Designing a minibinder against a bacterial putative pre-16S rRNA nuclease

Target sequence: MRLMGLDVGDKRIGVALSDEGAIIATPKETLERRGNRKDIAHLLELARIEDVAEILVGMPLSLDGSEGPQAKKIGRFIEALREATELTVTTWDERFTTVGAERALLEADMSRAKRKQTIDKVAAALILQGYLDSRST

Starting binder: DEDEELDRRFNEAFSELRREFARRFAELRRRLGPEEFRRALREFNRDYTRSMIRLAIDFFRENQ

Predicted structure:
């Protein structure tokens, strides 16, 4: 069963897919934001094509566990996503992974817009991989 | 253009990494019993994550 991992940002959504055995996460694409409804329709069509069974959404909580403005926007995205599909939608707390530090390292080398898109899909893969790893051990 | 070609080359490099780790996973599953496999899987997961990050950093640095 294949999983889809999402890194939901203001301008772009990074997308990663797992293999059918849910072992390895791979960057898939980066979607330019056009509003929740259109974005979700695109993601659900991709999920149908790829036979995805579960969607994972990274949640960037503050270190104290509170929801900042970004986490609240992602919460609204998740609500709309859950209303649009019967697929399992799981949130994954990014505080308990190295994703933030790893993303910061990637962004430090950024110099072009296309590289930002590549970084976003790698971040989604790191988020998804962290979740897969937590399940397998 | 240059940006699309760069993204294509990144995707190709990542596909090679994915294929390598898929082969490693299959070997571990074939060779090891359940307890040994669980221990090896933890190391496998750590190695894959580190390799993914290394590939991305090196690729961007080489193409800056």
């Amino acid at each position: 069963m294949r999983l889809m991992g999402l890194d939901v940002g203001d301008k772009r959504i990074g997308v990663a897919l797992s293999d059918e055995g849910a072992i390895i996460a791979t960057p898939k694409e980066t979607l330019e934001r056009r509003g929740n409804r259109k974005d979700i329709a695109h993601l659900l069509e991709l999920a149908r094509i790829e036979d995805v069974a579960e969607i994972l959404v990274g949640m960037p909580l503050s270190l104290d566990g509170s929801e900042g403005p970004q986490a609240k926007k992602i919460g609204r995205f998740i609500e709309a996503l859950r209303e649009a599909t019967e697929l399992t939608v799981t949130t994954w707390d990014e505080r308990f992974t190295t994703v933030g530090a790893e993303r910061a390292l990637l962004e430090a080398d950024m110099s072009r817009a296309k590289r930002k898109q590549t970084i976003d899909k790698v971040a989604a893969a790191l988020i998804l991989q962290g979740y897969l790893d937590s399940r397998s051990t | 253009d240059e940006d699309e070609e760069l993204d294509r080359r990144f995707n190709e490099a990542f596909s090679e990494l994915r294929r390598e780790f898929a082969r490693r996973f299959a070997e571990l599953r074939r060779r090891l019993g359940p307890e040994e496999f669980r221990r090896a899987l933890r190391e496998f997961n750590r190695d894959y994550t580190r390799s993914m990050i290394r590939l991305a950093i090196d690729f961007f640095r080489e193409n800056q």

All structures and outcomes here come from computer predictions, not from measurements of binding.

Step 1. Proline in place of the binder's Glu2 left predicted binding neither stronger nor weaker. At the start of helix 1, the glutamate had formed a salt bridge with target Arg112, whereas proline made no lasting contact. That charge pair appeared dispensable, and the starting design remained the current lead.

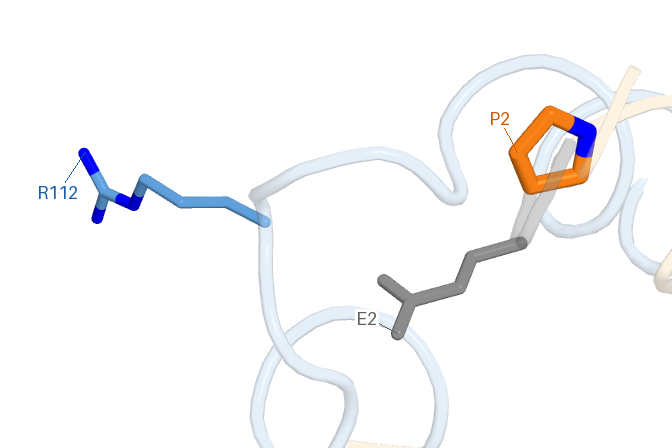
Proline in place of Glu2 near target Arg112, with the old side chain gray, the new one orange and target residues blue. Here and below, any dashes link polar atoms that lie close in one sampled model; only those that persist from model to model count as bonds in the text.

Step 2. With alanine in place of Arg18, arginine in place of Asn45 and valine in place of Ile53, the binder outperformed the current lead in the predictions. On helix 2, Arg45 traded hydrogen bonds to target Asp133 and Ser136 for a salt bridge with Asp133, and Val53 added target Leu106 to its neighbours Glu102 and Leu126. Ala18 only grazed target Thr26, where the arginine had rested, and binder Arg42 left target Thr137. The new charge pair may have helped, but no replacement was tested alone. All three were kept.

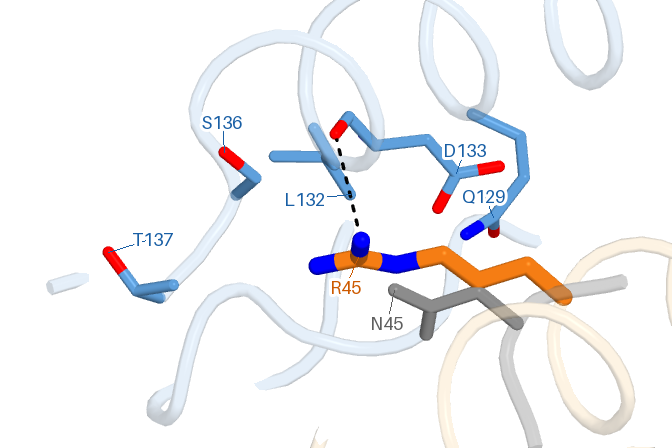
Arginine in place of Asn45, with target Leu132, Asp133 and Ser136.

Step 3. With leucine in place of Gln64, the binder's hold was predicted to loosen. The terminal glutamine had only brushed target Arg112 and Arg115, while leucine lay against Arg115 and hydrogen-bonded to it through the backbone. Binder Phe60, however, left Arg115 for target Leu106 and Ile119. That rearrangement may have outweighed the added contact, and Gln64 stayed.

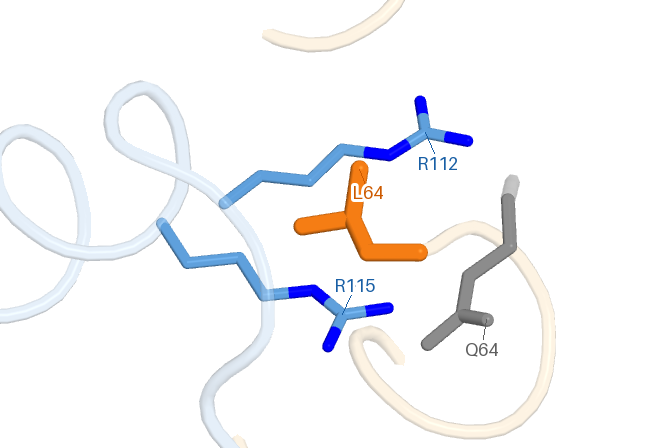
Leucine in place of Gln64, with target Arg112 and Arg115.

Step 4. In the variant with leucine in place of Phe10, the modelled interaction was strengthened. The helix 1 ring had touched target Thr118, Lys121 and Val122, whereas leucine kept only Thr118. Meanwhile, binder Phe14 reached target Val122, Tyr48 reached target Ala25 and Thr49 reached target Leu126, although binder Met52 left target Gln129. The smaller side chain probably let its neighbours settle more closely. This became the current lead.

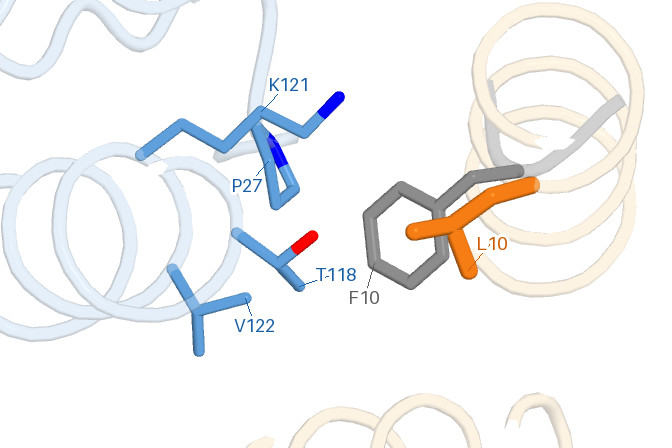
Leucine in place of Phe10, with target Thr118, Lys121 and Val122.

Step 5. Leucine in place of the binder's Ala22 made it a stronger predicted binder. From helix 1, alanine had scarcely reached target Ile24, while leucine nestled against Asp19, Ile23 and Ile24 in a target loop. Covering the two hydrophobic isoleucines was the likely benefit, and Leu22 was carried forward.

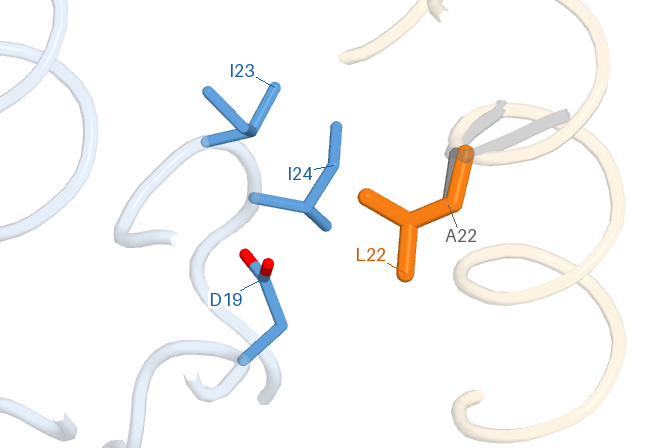
Leucine in place of Ala22, with target Asp19, Ile23 and Ile24.

Step 6. Tryptophan in place of Phe14 matched the current lead in predicted binding. The larger ring kept target Pro27 and Val122 and extended to Thr26 and Lys121, while binder Tyr48 gained a hydrogen bond to target Thr26. In exchange, binder Leu10 lost target Thr118, and Asn11 lost its hydrogen bond to the backbone of target Lys28. Gains and losses seemed to cancel, and the lead was unchanged.

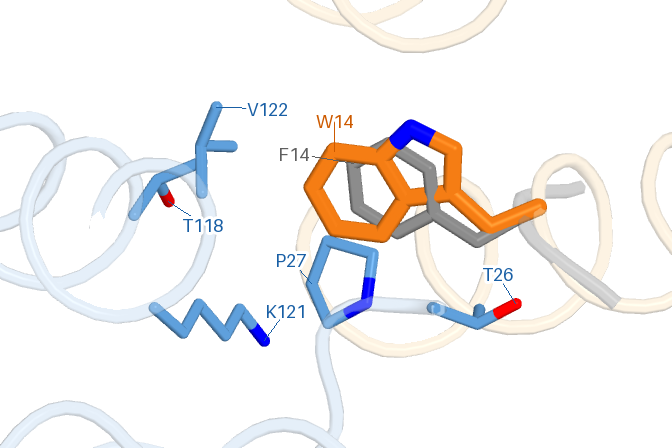
Tryptophan in place of Phe14, with target Thr26, Pro27, Lys121 and Val122.

Step 7. Given glutamate in place of Asp3, alanine in place of Ser15, tyrosine in place of Phe25 and isoleucine in place of Val53, the predicted grip held steady. Glu3 reached target Lys114, Ala15 lost a faint contact with target Thr26, and Tyr25 met target Ile23 as phenylalanine had. Binder residues 49 and 53 both lost target Leu126. These mostly conservative replacements were not kept.

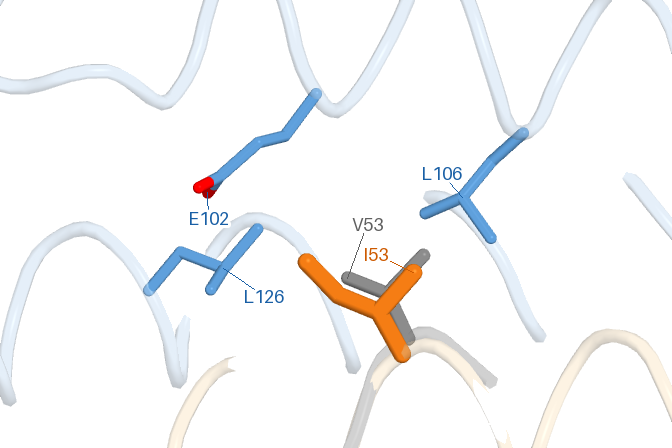
Isoleucine in place of Val53, with target Glu102, Leu106 and Leu126.

Step 8. With methionine in place of Phe25, proline in place of Arg45, aspartate in place of Tyr48 and leucine in place of Phe60, the predicted interaction was greatly weakened. The variant could not be placed reliably on the target, so its contacts were unknown. Previously, Arg45 had bonded to target Asp133 and Ser136, and Tyr48 had covered target Ile24, Ala25 and Gln129. The phenylalanines had touched target Ile23 (Phe25) and Met110, Arg115 and Thr118 (Phe60). Proline could have disrupted helix 2, and aspartate would suit a hydrophobic patch poorly, but the blame could not be divided. The set was dropped.

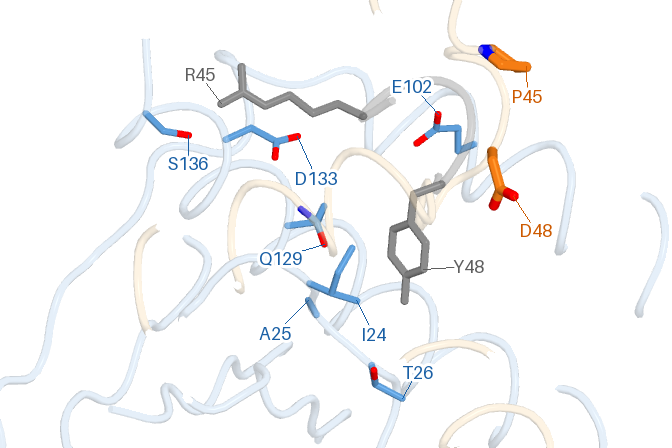
Aspartate in place of Tyr48 and proline in place of Arg45, laid onto the earlier design's pose near target Ile24, Ala25, Asp133 and Ser136.

Step 9. Aspartate in place of Gln64 made the binder neither more nor less potent in the predictions. It formed a salt bridge with target Arg115, where glutamine had no persistent contact. A charge pair at a chain end, probably exposed to water, may be worth little. Gln64 stayed.

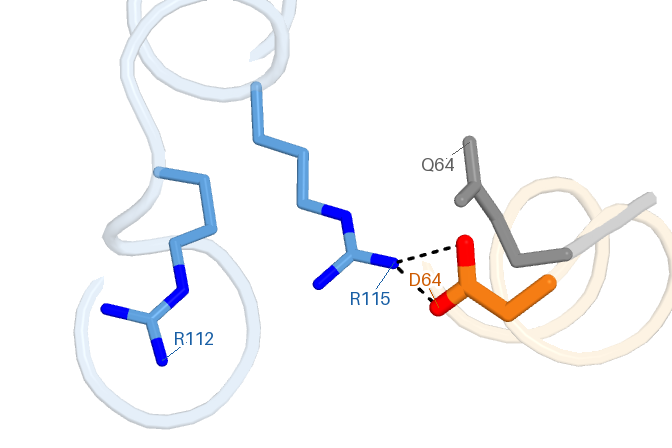
Aspartate in place of Gln64, with target Arg112 and Arg115.

Step 10. The combination of arginine in place of Glu2, glutamate in place of Asp3, tryptophan in place of Phe14 and alanine in place of Phe25 was predicted to outperform the current lead. Arg2 stayed clear of the target, Glu3 grazed target Lys114, and Trp14 added target Lys121. Binder Ala25 largely withdrew from target Ile23, while Arg45 moved against that residue and hydrogen-bonded to the backbones of target Ala22 and Ile23. Binder Leu10, Asn11 and Phe44 lost contacts with target Thr118, Lys28 and Ile24, respectively. Tryptophan alone had been neutral in step 6. Removing the Phe25 ring may have made room for Arg45, though this was not isolated. All four were kept.

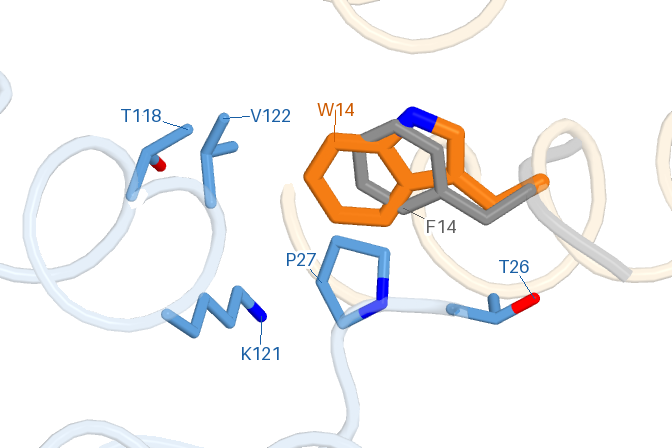
Tryptophan in place of Phe14, with target Pro27, Lys121 and Val122.

Step 11. With threonine in place of Phe21, alanine in place of Ser51 and valine in place of Met52, the hold was expected to loosen. Residue 21 still only skimmed target Ile24, and residue 51 stayed out of contact. Methionine had rested against target Pro27, but valine merely grazed Leu126. The binder shifted, gaining hydrogen bonds to target Thr118 and Ala25 but losing the salt bridge from Arg45 to target Asp133. Shortening residue 52 was a plausible cause, and the set was discarded.

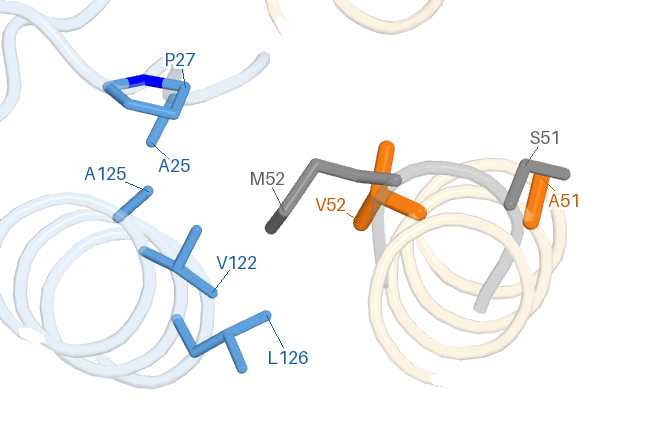
Valine in place of Met52 and alanine in place of Ser51, with target Pro27 and Leu126.

Step 12. In the variant with alanine in place of Ser51, isoleucine in place of Val53, glutamine in place of Arg54 and asparagine in place of Phe60, the computed interaction was preserved. Residues 51 and 54 made no lasting target contact, while Ile53 extended beyond target Glu102 to Leu106 and Leu126. Asn60 lost target Thr118 but kept Met110 and Arg115, hydrogen-bonding to the latter. A ring at position 60 thus seemed optional in this combination. The current lead stood.

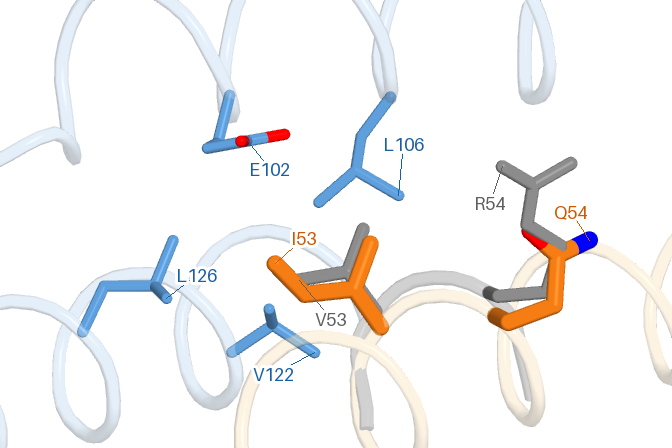
Isoleucine in place of Val53 and glutamine in place of Arg54, with target Glu102, Leu106 and Leu126.

Step 13. Tyrosine in place of Phe37 left predicted potency about the same. This helix 2 residue went from no regular contact to a light touch on target Ile23, probably too peripheral to matter. It was not kept.

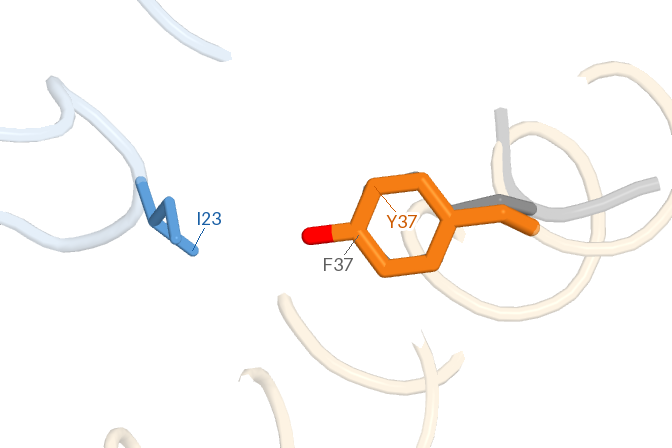
Tyrosine in place of Phe37, with target Ile23.

Step 14. Asparagine in place of Asp7, glutamine in place of Glu43 and proline in place of Gln64 together matched the current lead in the predictions. Residue 7 swapped its salt bridge with target Lys121 for a hydrogen bond to Thr118, possibly an even trade. Gln43 stayed out of contact, Pro64 brushed target Arg112 and Arg115, and binder Arg2 came near those same positive charges. Nothing was carried forward.

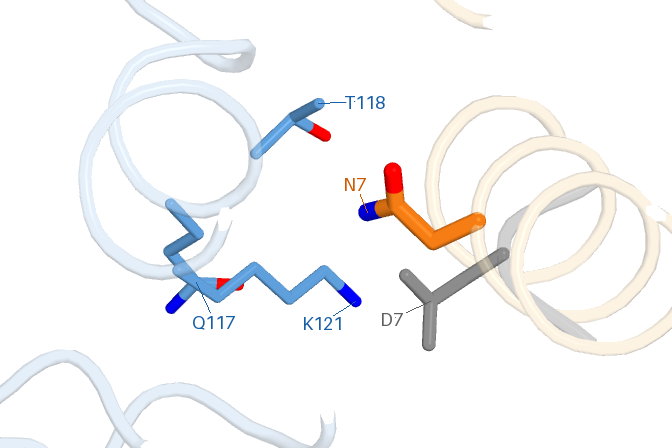
Asparagine in place of Asp7, with target Thr118 and Lys121.

Step 15. Given phenylalanine in place of Arg38, phenylalanine in place of Tyr48, glycine in place of Thr49 and alanine in place of Val53, the predicted hold loosened sharply. Phe48 still touched target Ile24 but lacked tyrosine's hydrogen bonds to target Thr26 and the Ala25 backbone. Phe38 lost a faint contact with target Ser136, Gly49 grazed target Val99, and Ala53 kept target Glu102. The pose shifted, and Arg45 lost its salt bridge with target Asp133. The missing hydroxyl and a helix-destabilizing glycine were both suspects. The set was dropped.

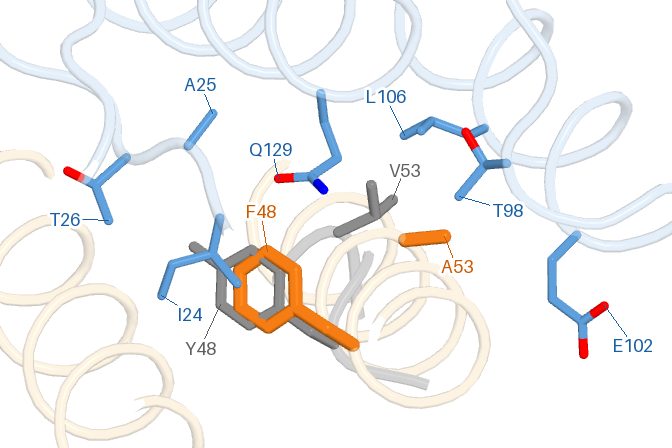
Phenylalanine in place of Tyr48 and alanine in place of Val53, with target Ile24, Ala25, Thr26 and Glu102.

Step 16. In the variant with only valine in place of Met52, the modelled interaction was weakened. Residue 52 again lost target Pro27 and only skimmed Leu126, while binder Tyr48 and Ile57 lost packing against target Ala25 and Leu105, respectively. Valine seemed too short to fill the space, which could also account for step 11. Met52 stayed.

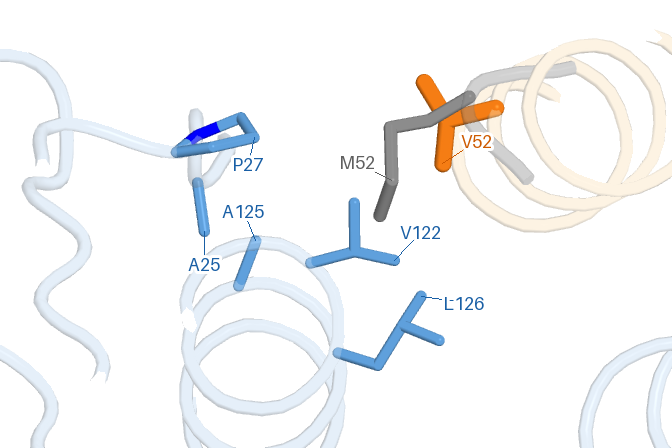
Valine in place of Met52, with target Pro27 and Leu126.

Step 17. Histidine in place of Arg38, isoleucine in place of Met52, histidine in place of Ala56 and tyrosine in place of Ile57 made the predicted binding much weaker. His38 was out of contact, and Ile52 retained target Pro27. Where alanine had scarcely touched, His56 hydrogen-bonded to target Asp109 and Thr118 and met Ile119 and Val122. Tyr57 left target Leu105 and Leu106 and bonded to Asp109 and Arg112, while binder Arg61 lost its salt bridge with Asp109. Bulky polar rings may have fitted this partly hydrophobic surface poorly despite their hydrogen bonds, but none was tested alone. The set was discarded.

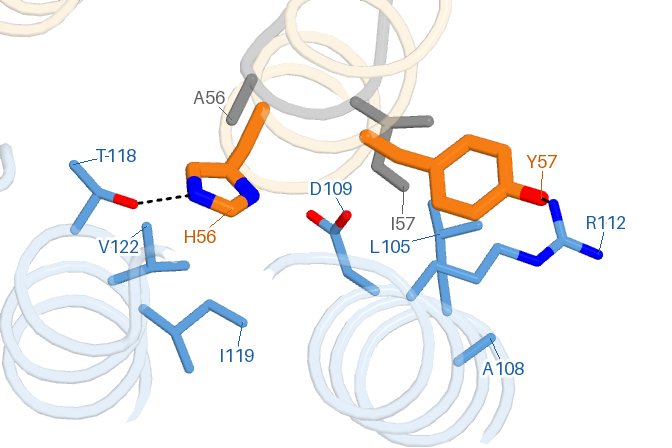
Tyrosine in place of Ile57 and histidine in place of Ala56, with target Leu105, Asp109, Arg112 and Thr118.

The best design was the one from step 10, which included the replacements from steps 2, 4 and 5. It was predicted to bind far better than the start, with a confidently modelled interface.

Final binder: DREEELDRRLNEAWSELAREFLRRAAELRRRLGPEEFRRALREFRRDYTRSMVRLAIDFFRENQ

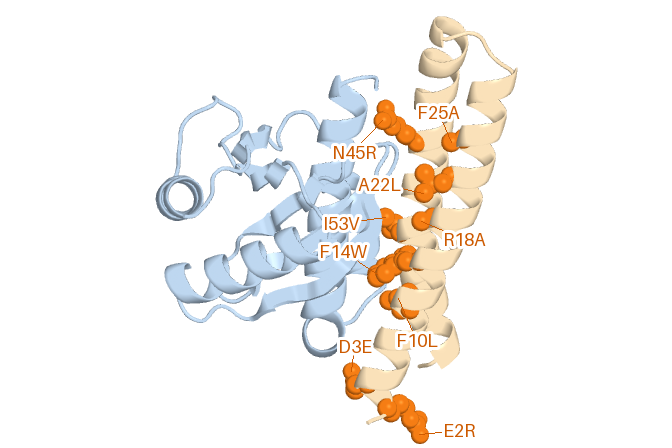
The final complex, with the target pale blue, the binder pale orange and side chains that differ from the start as orange spheres.

For this target, the predictions favor well-fitted hydrophobic side chains supported by a few polar anchors. The clearest evidence was for leucine at binder position 22 over target Ile23 and Ile24, leucine over phenylalanine at 10, and methionine over valine at 52, beside target Pro27. Either phenylalanine or tryptophan at 14 covered target Pro27 and Val122.

Evidence from combined replacements favors binder Arg45 against target Asp133, perhaps helped by a small residue at 25. It also favors Tyr48 against the target's Ile24 to Thr26 segment, valine or isoleucine at 53, a small residue at 56, and Ile57 against target Leu105 and Leu106. Binder Asp7 and Asn11 with target Lys121, Phe60 with target Met110 and Arg115, and Arg61 with target Asp109 completed the interface, although 7 and 60 tolerated asparagine in combinations.

The predictions argue against valine at 52 and leucine at 64 and, less directly, against losing Tyr48, putting proline or glycine in the middle of helix 2, or crowding 56 and 57 with polar rings. Salt bridges at the binder's ends made little predicted difference.